# Minibinder variants against a Rhodanobacteraceae host-attachment protein

The binder covered a surface formed by one helix, the neighbouring strands and an adjoining loop of its target, the protein required for attachment to host cells from Rhodanobacteraceae. All structures, and all judgements of whether an edit helped, harmed or preserved binding, were computed rather than measured.

Target sequence: MNKTWVLVADSVKARLFEFERSNDPWAETACFINPYADTGPAPERPARVHESMGPARHAIEPHTRRKDASNARFASMLALTLRKAHEERRFETLVIAAAPRFLGALHGQMDKALQHCVSREIRRNLTGVDSAGIREYLLH

Starting design, a 77-residue minibinder: DMEFVKKLDELEKQLDELVDSGEYRDPKIPKKLEKKFEKLYKEVDKEYKKNPSRDLFKLLEIIKSFIKYLKFLRGAD

Computed backbone of the complex, before any changes:
């Protein structure tokens, strides 16, 4: 059996699909929300208290650095899920669709074995696209 | 509420520890942590039903996201 998983992700959410043949109906097996994302009007979660204060100053964290940390944490969660599923032989082939910045975050969290499973990368945010539309990107 | 946020931070630390240690591979370990998140969910939900707010709603969504993640990580249907 050659099962393919398709991970479609951005900084806010990820959708996971499974198929054996690309023209068969795809099963959406999971949808994950990034619990660290700073989205909407809700306040950010409080920063943890840190006791390692020397004379070195803590720079005011820019918005970009906070976003990268959120992306790295979410990418780590996704990579762990994929790694465990692959070790359990739930798929042989992985397709990833994500915009370049989040795709980079995923690569930073994936080990070599998992990276070798990746047959296709679509450098687009397809989280809002239905499975038929995603399939069209896979065909060409 | 600050008390709920502190409880959530503690559970997130426990998740980090089980990931770093590799204990997530034993499905009983993430299941035990999942139950702790479910308990917190019920506590926050009880307060939300008494005093609805956007902050409590966001906490419920965050906790639900962790519960869903832990279920998938341990291979639950």

Binder helix 3 laid F66, Y69, F72 and L73 across a largely hydrophobic patch that included target F32, P35, M77 and L80. At its edges, binder helix 1 and the following loop formed salt bridges. Each variant was built on and compared with the working design, the best at that point.

## 1. D55F

If tested, D55F would be expected to come out level with the working design. The helix 3 aspartate had no steady target contact, whereas phenylalanine lay against target P46. This added hydrophobic contact brought no evident benefit, and the edit was not kept.

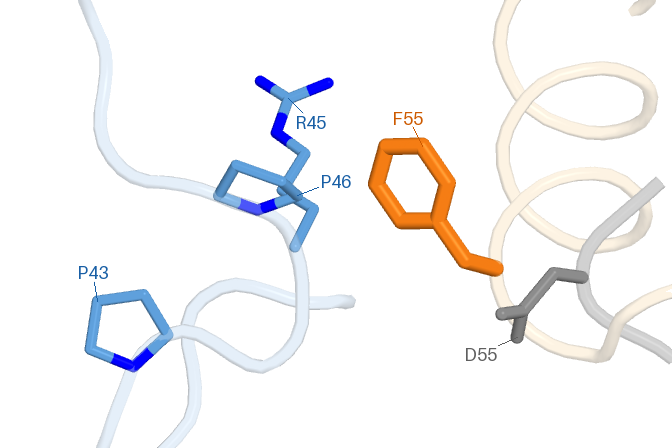
D55F near target P43, R45 and P46, with the old side chain gray, the new one orange and target residues blue. In every panel, a dashed line is a polar contact in that particular model; some don't hold up in repeat predictions, and the text doesn't count them.

## 2. F72M

F72M was a large setback for predicted binding. On helix 3, F72 had nestled among target W5, L16, A30, F32 and T81, and the variant could not be placed confidently. Flexible methionine probably filled this pocket less well than a flat ring.

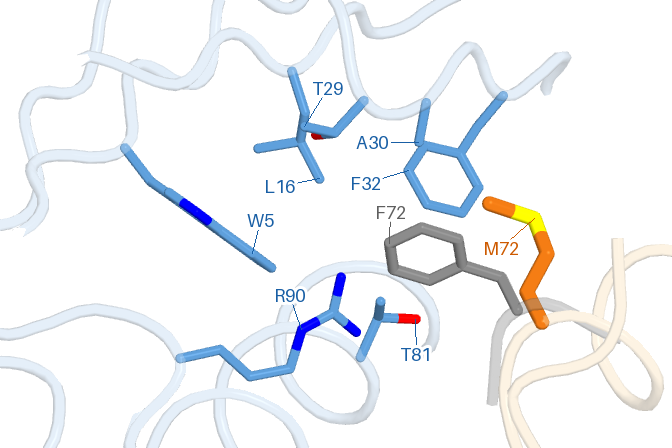
F72M among target W5, L16, A30, F32 and T81.

## 3. F66R

The F66R variant was predicted to bind far less tightly than the working design. Binder F66 had rested against target loop residues P35 and Y36. Arginine gave no reliable pose, plausibly because it brought a charge against those rings.

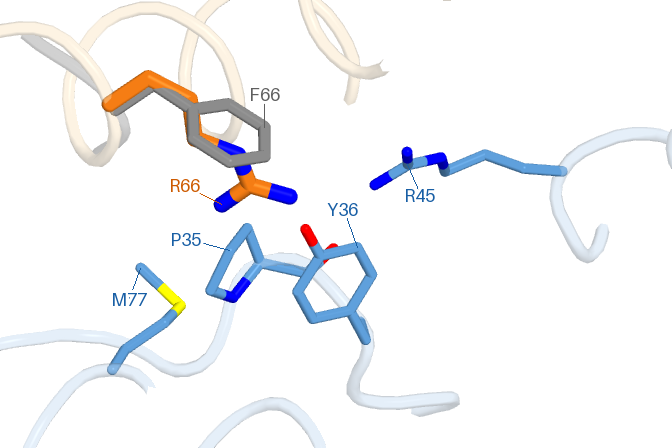
F66R overlaid on the earlier pose, with target P35, Y36, R45 and M77.

## 4. R54M+L73M

R54M+L73M was expected to fall far behind the working design. On helix 3, R54 had only grazed target P41, while L73 had packed against target L80 and K84. No dependable pose emerged, and the effects of the two edits could not be separated.

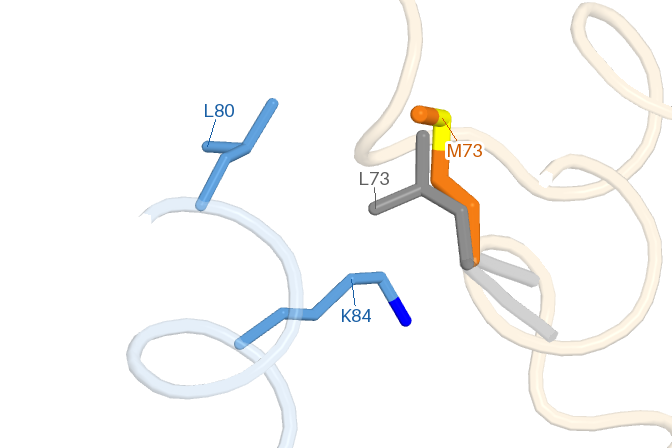
L73M beside target L80 and K84.

## 5. V19W+K58F+F66Y

Introduced together, V19W+K58F+F66Y severely impaired modelled binding. Binder V19, on helix 1, had contacted target L80, while K58 and F66, on helix 3, had met the target loop, K58 only marginally. The bulkier replacements may have crowded the interface, but the pose was too uncertain to tell.

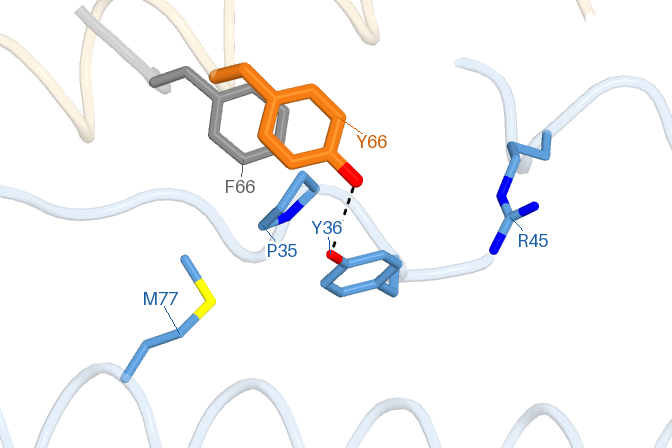
F66Y near target P35, Y36, R45 and M77.

## 6. L73F

The L73F variant was predicted to bind more tightly and became the working design. Phenylalanine kept leucine's contacts with target L80 and K84 and also reached T81, apparently covering more of the helix. As the pose shifted, binder Y69 gained packing with target F32 and a hydrogen bond to T81. Binder Y24 gained a hydrogen bond to target E87, although binder S65 lost its bond to the target I33 backbone.

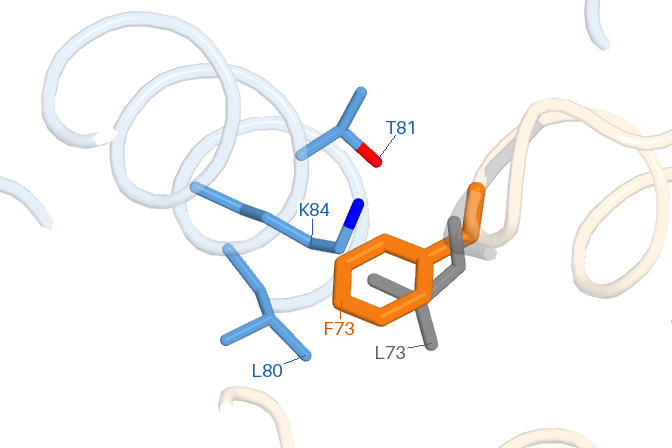
L73F beside target L80, T81 and K84.

## 7. D9M

If tested, D9M would be expected to trail the working design by a wide margin. Neither side chain at this helix 1 position touched the target steadily. The pose shifted and binder Y24 lost its hydrogen bond to target E87, but no direct contact explained the result.

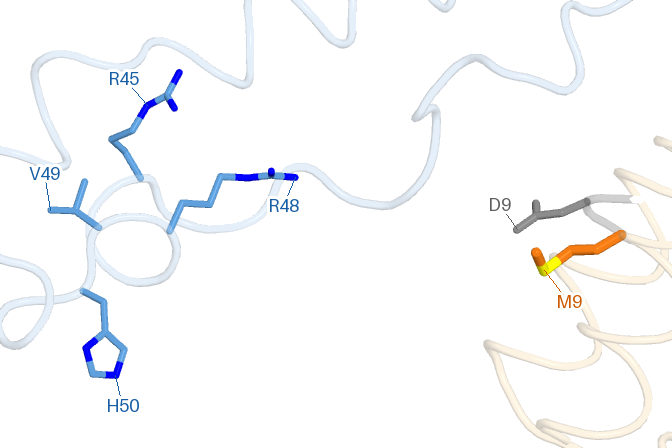
D9M with target R45, R48, V49 and H50.

## 8. Y69F+F73L

Y69F+F73L was a setback for computed binding. Without its hydroxyl, binder residue 69 lost hydrogen bonds to target T81 and the M77 backbone, despite new packing against F74 and L78. Binder residue 73 also lost contact with target T81, so either edit could have been responsible.

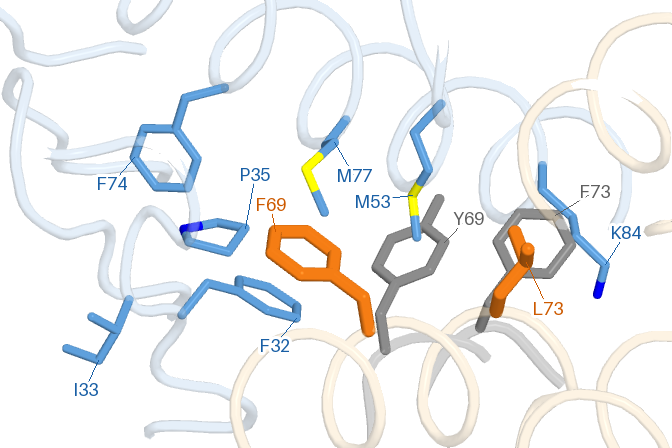
Y69F+F73L with target F32, F74, M77 and K84.

## 9. F72M

The F72M variant, now carrying F73, was predicted to bind far more weakly than the working design. The F72 ring had contacted target L16, T29, A30, F32 and T81. Methionine again left the pose unresolved, reinforcing the inference that this pocket suited an aromatic ring.

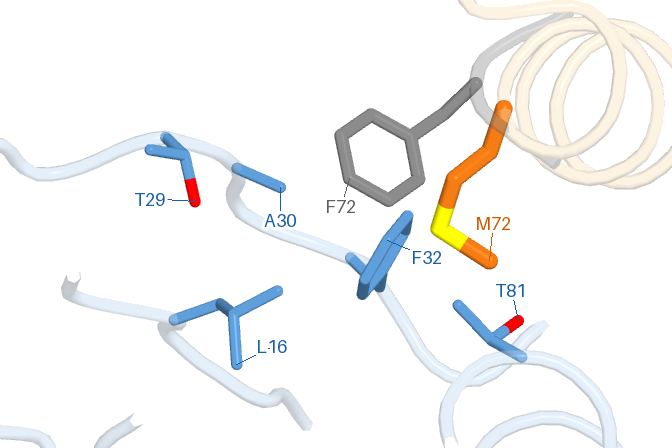
F72M overlaid on the earlier pose, with target L16, T29, A30, F32 and T81.

## 10. R25N+K68L

R25N+K68L was expected to come out far behind the working design. Binder loop residue R25 had formed a salt bridge with target E87, while binder K68 had only brushed target C31. Losing the charge pair was a plausible cause, though no trustworthy pose was available to support it.

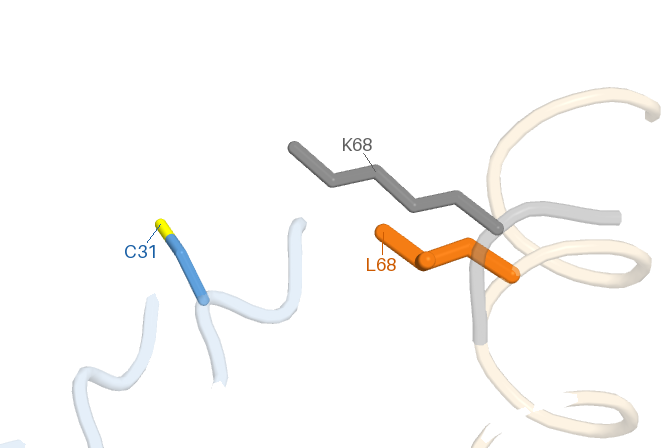
K68L beside target C31.

## 11. D9L+Y24H+I62L

In this binder, D9L+Y24H+I62L sharply reduced predicted binding. Of the replaced residues, only loop residue Y24 had made substantial contact, lying against target L80, K84 and E87 and hydrogen bonding to the last. Histidine may have been too short to do likewise, but the variant's placement was uncertain.

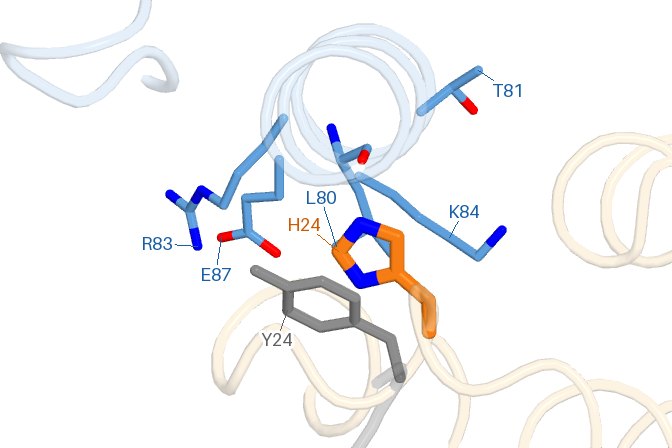
Y24H overlaid on the earlier pose, with target L80, K84 and E87.

## 12. S65T

The S65T variant was modelled as a tighter binder and was carried forward. On helix 3, serine had touched target P35, whereas threonine, in a shifted pose, reached I33 as well. Its extra methyl group probably suited these nonpolar neighbours.

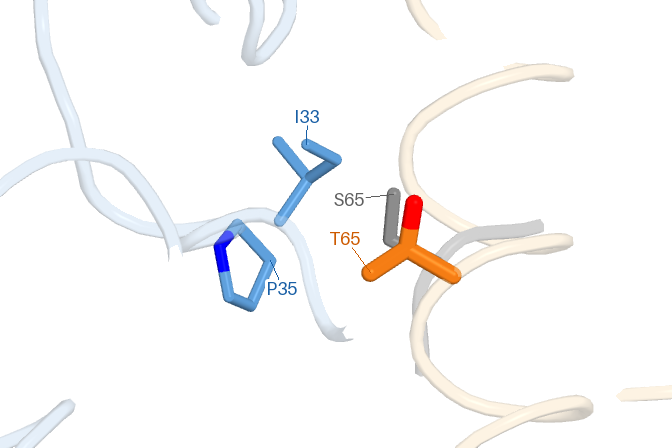
S65T beside target I33 and P35.

## 13. D55F+K58R+D77N

If tested, D55F+K58R+D77N would be expected to rank far below the working design. Binder residue 55 lost its packing against target P46, residue 58 still only skimmed the target, and residue 77 remained unengaged. Binder Y24 also lost its contact with target K84 and its hydrogen bond to E87, which may have contributed.

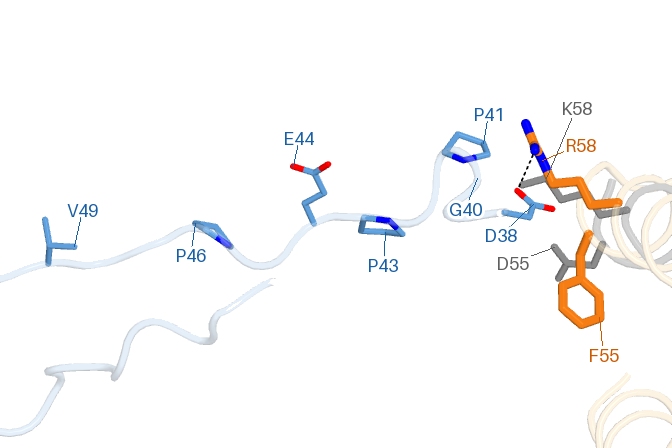
K58R and D55F near target P41, P43, E44 and P46.

## 14. F73L

Introduced alone, the reversion F73L was a major setback for predicted binding. Binder F73 had spanned target L80, T81 and K84, and leucine yielded no convincing pose. The larger ring appeared important in this sequence context.

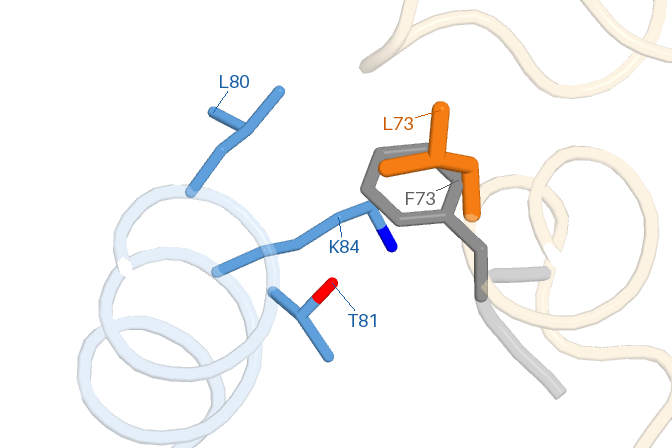
F73L beside target L80, T81 and K84.

## 15. K68M

The K68M variant was computed to bind far less tightly than the working design. The helix 3 lysine had hydrogen bonded to the backbone of target C31, which a methionine side chain could not replicate. With the variant's pose in doubt, the cause remained unclear.

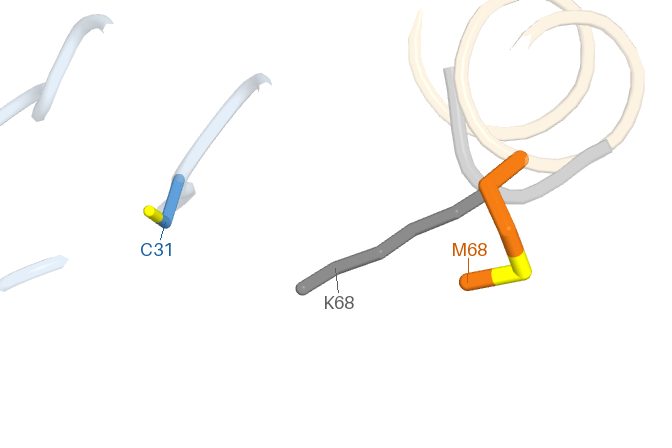
K68M beside target C31.

## 16. K68M+F73L+D77N

K68M+F73L+D77N was expected to come out far ahead and became the working design. In a shifted pose, binder residue 68 exchanged its hydrogen bond for hydrophobic packing against target A30 and F32. Binder L73 retained target L80 and a backbone hydrogen bond to K84, and the binder's terminal N77 gained a backbone hydrogen bond to target R90. Binder I62 and T65 settled against target P35 and F32, respectively, while binder Y24 lost its bond to target E87.

K68M and F73L had each fared very poorly alone, as had the earlier combination containing D77N. The edits therefore seemed to depend on one another, perhaps by seating helix 3 differently on the strands.

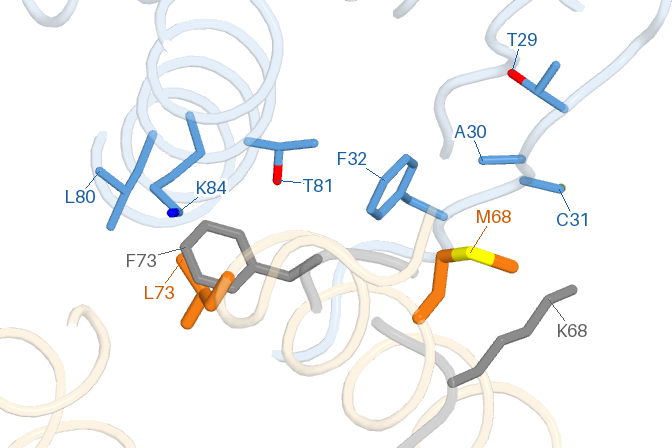
F73L and K68M with target A30, C31, F32, L80 and K84.

## 17. E43K+K58R

Added to this binder, E43K+K58R improved predicted binding, and both edits were kept. Binder residue 58, previously without a steady partner, hydrogen bonded to the target N34 backbone, while residue 43, on helix 2, stayed out of contact. Arginine was the likelier contributor but was never isolated, and it had made no such bond in variant 13.

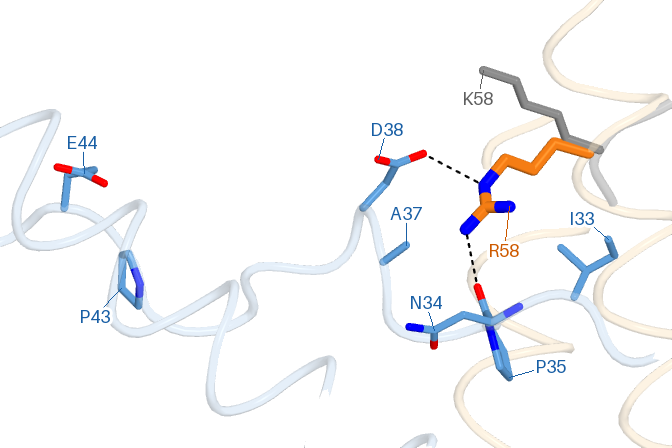
K58R near target I33, N34, P35 and A37.

## 18. D16E+E61K+Y69R

The D16E+E61K+Y69R variant was predicted to bind far less tightly than the working design. Binder D16 had paired with target R73, binder E61 had touched target I33, and binder Y69 had covered target M77 and L80. No credible pose resulted. Arginine on that hydrophobic patch was one possible cause.

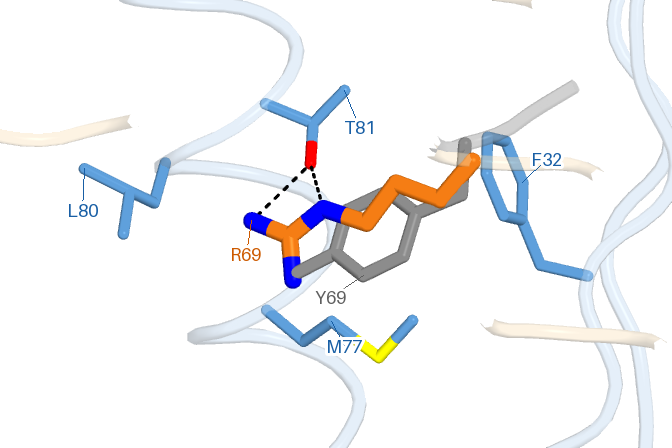
Y69R with target F32, M77, L80 and T81.

## 19. P30L+Y69H+R74Y

If tested, P30L+Y69H+R74Y would be expected to lag far behind the working design. Binder residues 30 (helix 2) and 74 (helix 3) newly reached target K84, the latter only faintly. Binder H69 traded target L80 for F32 and a hydrogen bond to T81. Binder R58, E61 and T65 lost their contacts with target N34, I33 and F32, respectively, which perhaps outweighed the additions.

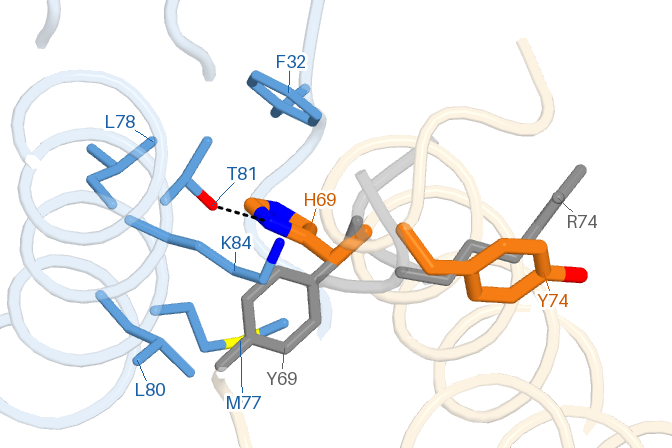
Y69H and R74Y with target F32, M77, L80, T81 and K84.

## Final design and target preferences

The best design overall was variant 17, which carried E43K+K58R+S65T+K68M+D77N relative to the start. It was predicted to bind far better than the starting design, with a confidently modelled interface.

Final sequence: DMEFVKKLDELEKQLDELVDSGEYRDPKIPKKLEKKFEKLYKKVDKEYKKNPSRDLFRLLEIIKTFIMYLKFLRGAN

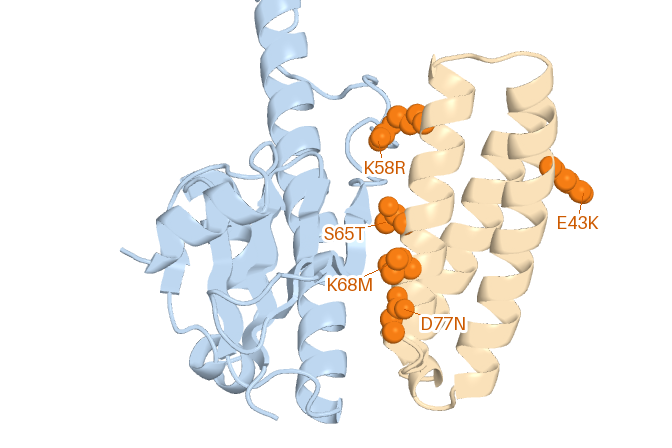
The final complex, with the target pale blue, the binder pale orange and side chains that differ from the start as orange spheres.

The predictions favored a hydrophobic face on binder helix 3, with phenylalanine at 72 in the pocket around target W5, A30 and F32, phenylalanine at 66 against target P35, and tyrosine at 69 over target M77 and L80. Threonine was preferred to serine at 65. Position 73 depended on context, with phenylalanine favored until leucine was accompanied by M68 and N77.

Around this core, the favored binder paired E12 and D16 with target R73, and R25 with target E87. It also placed V19 and Y24 against target L80 and extended R58 to the target N34 backbone. The predictions argued against methionine at 72, arginine at 66 and, less certainly because other edits were present, replacing binder Y24, R25 or Y69. They also cautioned against assuming that an added contact would help, or that an edit would act the same alone and in combination.